# Fitting a minibinder to the sulfur carrier ThiS

How does a small helical protein grip a surface that mixes oily side chains, exposed backbone and an acidic group? It has to cover the nonpolar parts without leaving buried polar atoms short of partners. That is the problem posed by this site on the sulfur carrier protein ThiS from Flexivirga. Every structure and outcome here comes from computation, with nothing measured by experiment.

The target: MTHTYRLNGDARTWQPGITLRQTLTTEGMEGTWFAVALNGAVVPASQWDATAVPPDSELEIIQPCQGG

The starting binder, 88 residues long: MSVAERRRRYRSIILFIYGPIQNFFSENGEDKPVSTDALTNLDRADEIIEKLEKAVEKLPEDLKRMLKRQLKELKKLLKELKEEEAKQ

The predicted pose of the binder on its target:
């Protein structure tokens, strides 16, 4: 069975062992001037490397509104 | 702007403010994840915003300036949401 997680509402392919840090790298996100929420909790950057993303998770990357 | 849109924008802004602050101060990995529901609880909003305002003053200048702009908008949204709550 193919597993996924959601990123800002969009499905992404899940892989065993994927961490929050790895999902950010895949999305081209660098630095720490944004928020990351996993399954209803804001996760500090110090925990991104150690936080596994379970299958079927809801992940949000929150940045300031551009242009508005 | 509808009440639902104001709530969504309030949530987005407070999370955006909280995240970078937490990231800046949690270098040693001891901070824990914080519930988004807890951060968006309007009954606790004044307390949360006061803590965020104090923390923002300790940040590097360009991040401080950006987050202060977001705090101003957040407080405006909070006032509007509380006014709508009082009507109902």
């Amino acid at each position: 069975m193919t597993h996924t997680y959601r990123l800002n509402g969009d499905a992404r392919t899940w892989q065993p062992g994927i961490t929050l840090r790895q999902t950010l790298t895949t999305e081209g996100m660098e630095g720490t001037w944004f928020a990351v929420a996993l399954n209803g909790a804001v996760v500090p950057a110090s925990q991104w490397d150690a936080t596994a993303v379970p299958p079927d998770s809801e992940l949000e990357i929150i940045q300031p509104c551009q242009g508005g | 702007m509808s009440v639902a849109e104001r709530r969504r924008r309030y949530r987005s802004i407070i999370l955006f403010i909280y995240g970078p602050i937490q990231n800046f101060f949690s270098e040693n990995g001891e901070d824990k994840p914080v519930s988004t529901d807890a951060l968006t609880n309007l009954d606790r909003a004044d307390e949360i915003i006061e803590k965020l305002e104090k923390a923002v003053e300790k940040l590097p200048e360009d991040l401080k300036r950006m987050l202060k702009r977001q705090l101003k908008e957040l407080k405006k949204l909070l006032k509007e949401l509380k006014e709508e709550e009082a009507k109902q």

The binder's first helix lies across target W33, F34 and I62 to P64. The following loop and second helix run beside target G40 to Q47, and the fourth helix meets target W33. Each mutant is built on the current lead and compared with it. Residues belong to the binder unless marked as the target's.

## G19->I and P20->Y

Tell me if G19->I with P20->Y compromises predicted binding. Yes, severely: no reliable complex emerges. In the first helix, G19 grazes target F34, A35 and V42, while P20 rests on target W33 and F34. Both replacements add bulk, so crowding is a plausible cause.

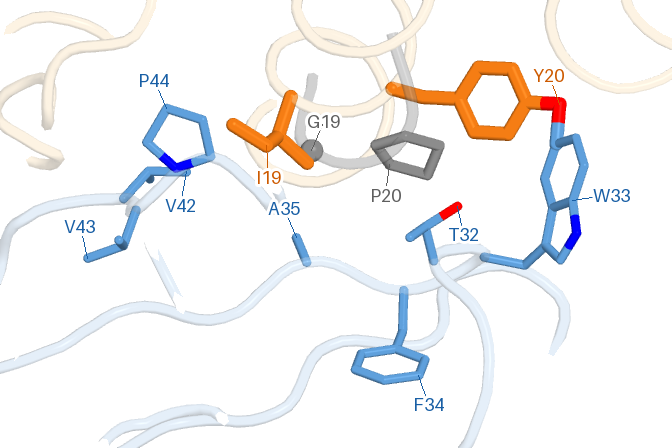
G19->I and P20->Y near target W33, F34, A35 and V42, with old side chains gray, new ones orange and target residues blue. Dashes in these pictures mark polar contacts in a single prediction; the text follows the consensus of the predictions, so the two can differ.

## P20->M and N23->W

Would P20->M with N23->W be considered an affinity-maturing change? No, it erodes predicted affinity. M20 keeps proline's aromatic partners. A turn further along, N23 hydrogen-bonds to the backbone of target T32, F34 and A45. W23 lies against target W33, A45 and W48 but makes none of those bonds, which probably outweighs the new packing.

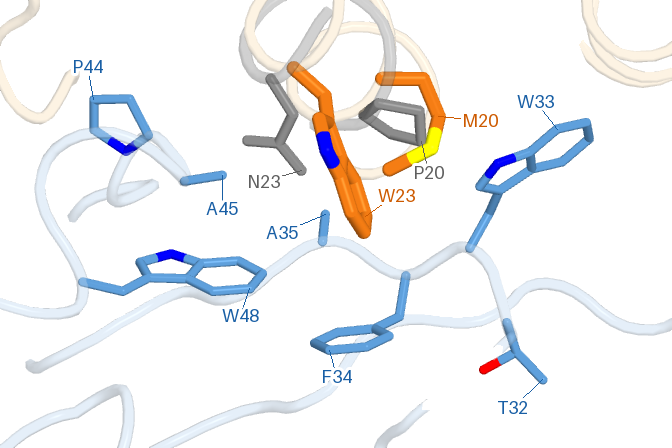
P20->M and N23->W beside target T32, W33, F34, A45 and W48.

## R11->K and Q22->M

Does R11->K with Q22->M render the binder less effective? Yes, far less in the model. R11, early in the first helix, forms a salt bridge with target E60, which the shorter lysine hardly reaches despite its matching charge. M22 keeps glutamine's contact with target P44 and adds target V42, which Y18 loses. Either replacement could be responsible.

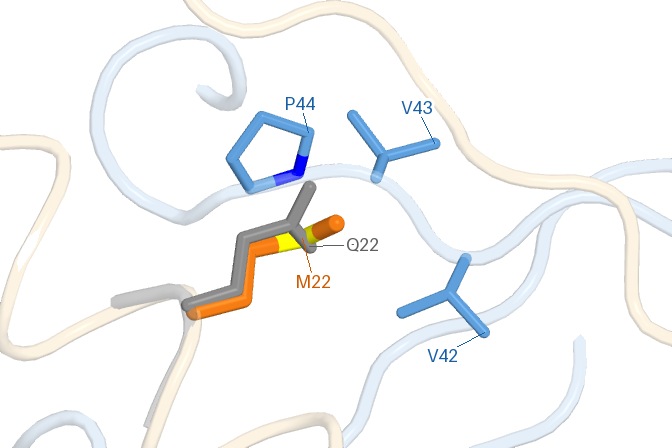
Q22->M beside target V42, V43 and P44.

## N23->H and S35->H

Tell me if N23->H with S35->H compromises binding. Yes, predicted binding is badly compromised. Histidine can form hydrogen bonds, yet H23 holds no lasting contact, suggesting that asparagine's geometry matters. In the loop, H35 only brushes target G40 and A41, as serine does, while neighboring T36 loses target A41.

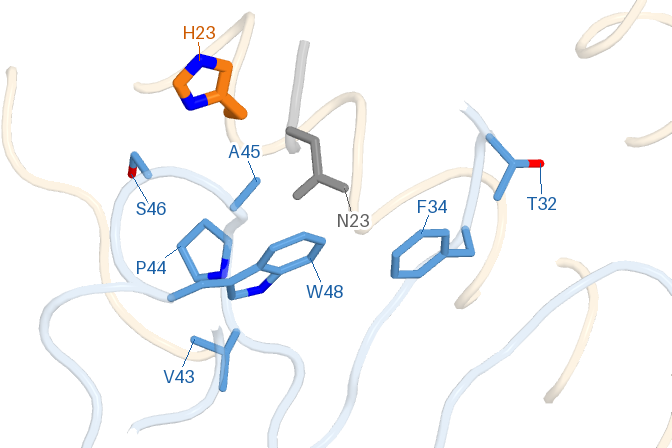
N23->H near target T32, F34 and A45.

## F16->V and L63->F

Would F16->V with L63->F mature affinity? No, the prediction is far worse, with no trustworthy pose. F16, in the first helix, covers target F34, I62, Q63 and P64, and L63, in the fourth, leans on target W33. One side chain shrinks as the other grows, and this mutant cannot separate their effects.

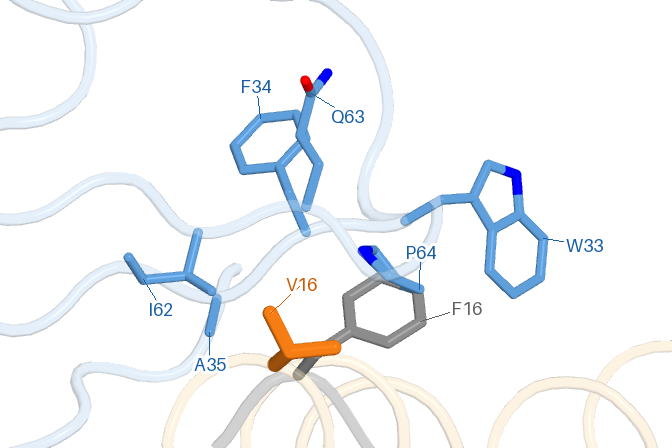
F16->V among target F34, I62, Q63 and P64.

## Q22->G and L39->M

Does Q22->G with L39->M render the binder less effective? Yes, computed binding falls sharply and the placement becomes uncertain. Glycine removes the side chain that meets target P44 and may loosen the first helix. L39, in the second helix, scarcely reaches target V42, so any harm from methionine could be indirect.

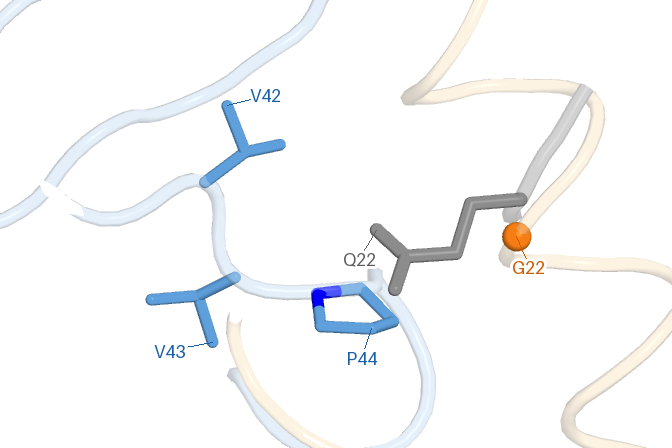
Q22->G beside target V42, V43 and P44.

## F16->V and P20->V

Tell me if F16->V with P20->V compromises binding. It doesn't; it strengthens predicted binding, and this mutant becomes the current lead. V16 gives up target F34 but keeps target I62, Q63 and P64. V20 covers target W33 and F34 as proline does.

With no added contacts to explain the gain, one possibility is that valine restores a backbone NH to the helix while staying compact. V16 is evidently acceptable here, which casts suspicion on L63->F in the earlier pairing.

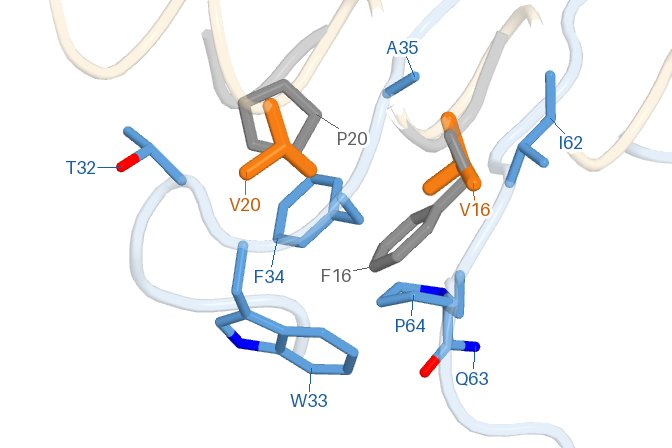
F16->V and P20->V against target W33, F34, I62, Q63 and P64.

## Y18->W and L39->D

Would Y18->W with L39->D count as affinity maturation? No, predicted affinity drops steeply. W18, in the first helix, presses on target V42, which tyrosine only skims in the current lead, and D39 has no stable contact. Meanwhile two backbone hydrogen bonds disappear, from V34 to target V42 and from T36 to target G40. A larger ring, or a charge in place of leucine, may displace this segment.

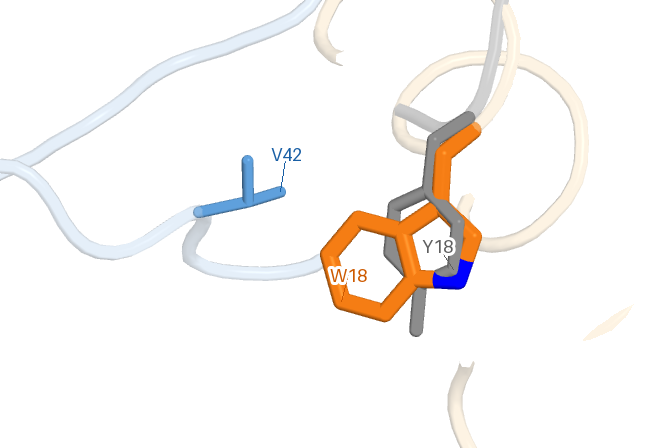
Y18->W next to target V42.

## R11->Y and V20->Y

Does R11->Y with V20->Y make the binder less effective? Yes, much less by prediction, and no dependable pose remains. Y11 lacks the charge to pair with target E60, and Y20 puts a large ring where valine fits against target W33 and F34. Both mutants carrying Y20 lose their pose, consistent with limited room, though neither isolates it.

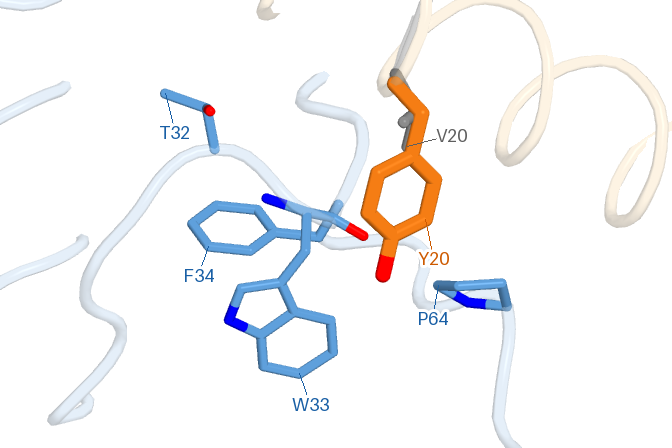
V20->Y, laid onto the earlier design's pose, near target W33 and F34.

## L15->F and V16->A

Tell me if L15->F with V16->A compromises binding. Yes, modelled binding weakens. L15, in the first helix, sits on target I62, whereas F15 also spreads over target A35, V36, A37, V42 and E60. However, A16 loses target Q63, P33 loses target V43, and T36 stops packing against target G40 and A41. Wider contact in one place may be paid for by a poorer fit elsewhere.

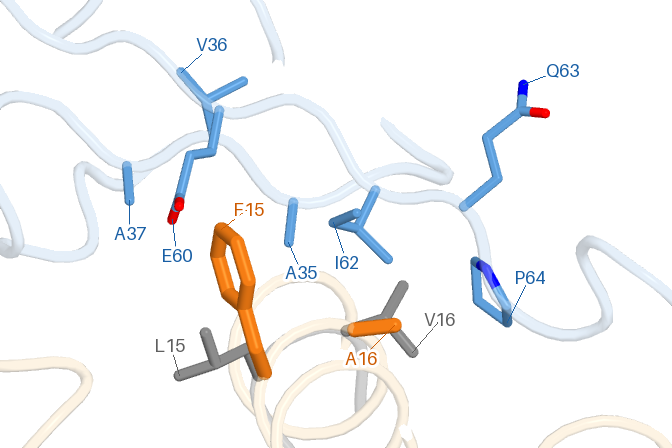
L15->F and V16->A near target A35, A37, E60, I62 and P64.

## Q22->M and N23->R

Would Q22->M with N23->R be an affinity-maturing change? No, it greatly erodes computed affinity. M22 loses hold of target P44. R23 bonds to the backbone of target G31, T32 and F34 but misses that of target A45, and V20 slips off target F34. Hydrogen bonding alone seems insufficient, although methionine may share the blame.

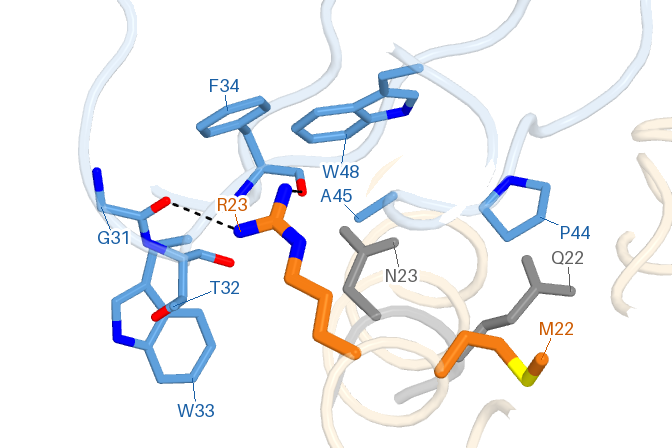
Q22->M and N23->R near target G31, T32, F34, P44 and A45.

## Q22->A and T36->I

Does Q22->A with T36->I render the binder less effective? No, it is predicted to be more effective, and both replacements enter the current lead. A22 makes only glancing contact with target P44. I36, in the second helix, gives up threonine's side-chain hydrogen bond to target G40 and its packing on target A41, but keeps the backbone bond and packing with target G40.

Elsewhere, N23 gains target W48 and D62 regains target W33. Perhaps the binder settles more snugly, and alanine, unlike glycine, favors a helix. Neither replacement can be credited alone.

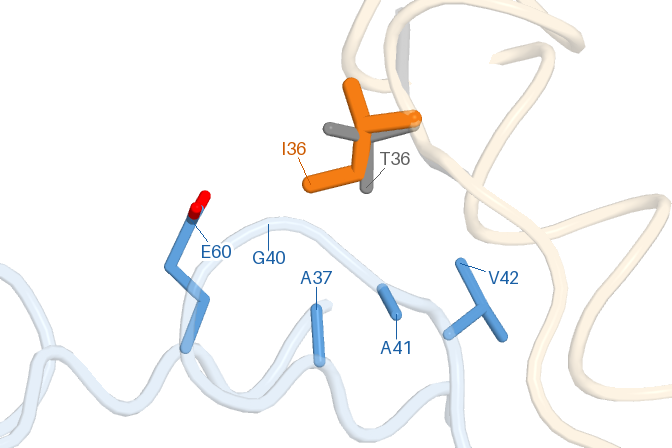
T36->I beside target G40, A41 and V42.

## V34->E and I36->L

Tell me if V34->E with I36->L compromises binding. Yes, it does in the model. E34, in the loop, keeps the backbone bond to target V42. L36 keeps the bond to target G40 and adds packing on target V42, while L15 gains contacts too. These contacts do not explain the decline, though losing two beta-branched side chains might change the local backbone's preferred shape.

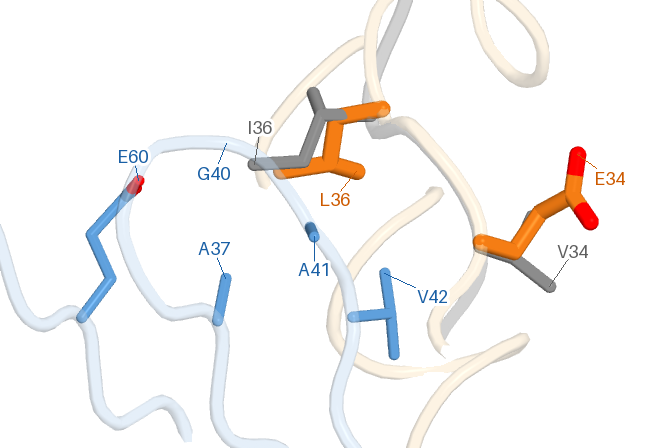
V34->E and I36->L near target G40, A41 and V42.

## V16->F and R69->E

Would V16->F with R69->E mature affinity? No, predicted affinity stays about flat, and the current lead stands. F16 recovers target F34, while M66 loses target P64. Position 69, in the fourth helix, has no steady partner with either charge. Position 16 apparently accepts both sizes, hinting that P20->V drove the earlier gain.

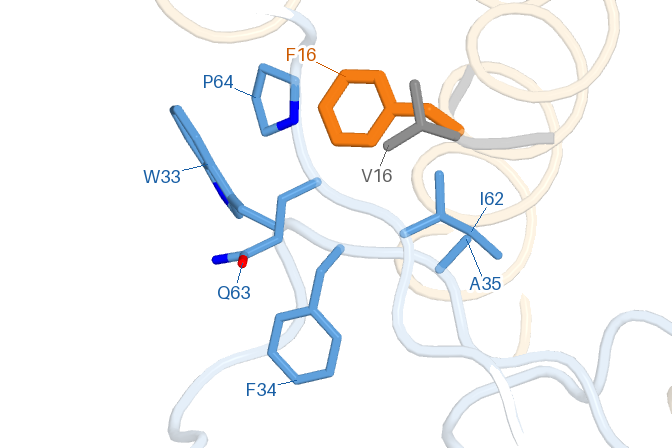
V16->F among target F34, I62, Q63 and P64.

## S12->A and E30->A

Does S12->A with E30->A make the binder less effective? No, it is predicted to be about equally effective, so neither replacement is kept. Position 12, in the first helix, merely grazes target I62 either way. In the loop, E30 has no settled partner and A30 just brushes target Q47. Both positions appear peripheral.

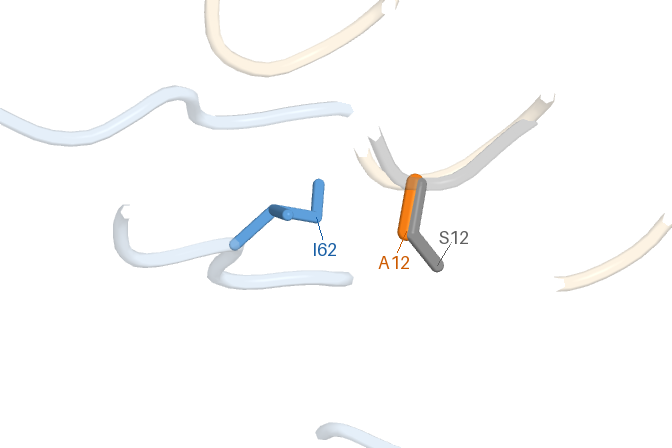
S12->A next to target I62.

## R11->H and S35->H

Tell me if R11->H with S35->H compromises binding. Yes, predicted binding suffers heavily. Histidine, short and mostly uncharged, loses the salt bridge to target E60. H35 again barely meets target G40 and A41, and D62, L63 and M66 all leave target W33. Losing the bridge may let the binder shift, but H35 appears in another poor mutant and cannot be excused.

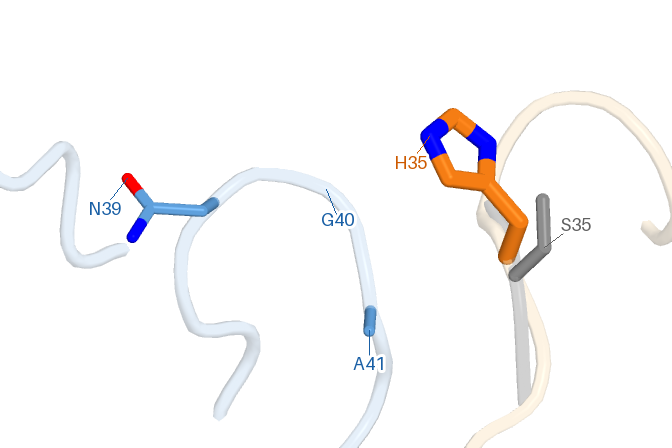
S35->H beside target N39, G40 and A41.

## What this target asks of a binder

The best design carries F16->V, P20->V, Q22->A and T36->I, and is predicted to bind better than the start, with a confidently modelled interface.

Its sequence: MSVAERRRRYRSIILVIYGVIANFFSENGEDKPVSIDALTNLDRADEIIEKLEKAVEKLPEDLKRMLKRQLKELKKLLKELKEEEAKQ

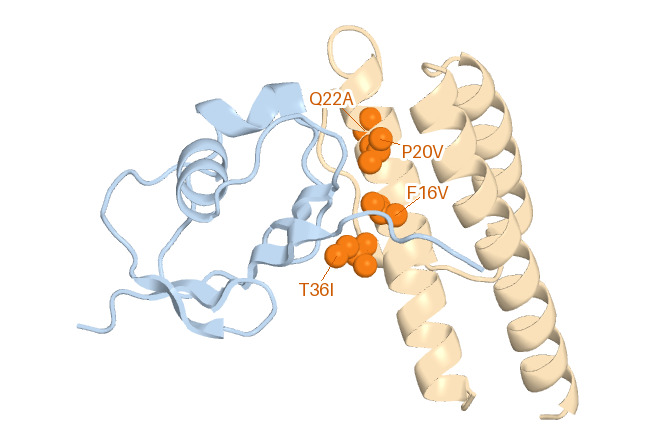
The final complex, with the target pale blue, the binder pale orange and side chains that differ from the start as orange spheres.

The predictions favor keeping the polar anchors: arginine at 11 for target E60, asparagine at 23 for the backbone of target T32, F34 and A45, and backbone bonds from positions 34 and 36 to target V42 and G40. Every mutant that replaces R11 or N23 fares worse, though each carries a second replacement.

Between these anchors, they favor moderate nonpolar side chains: leucine at 15 on target I62, valine or phenylalanine at 16 against target I62 to P64, and valine at 20 on target W33 and F34, with L63 and M66 also covering target W33. Alanine at 22 suits the model in combination with isoleucine at 36.

They disfavor mutants with added bulk at 18 to 20, methionine or glycine at 22, or histidine at 35. On this surface, extra contacts bring no predicted benefit when they come at the expense of the anchors.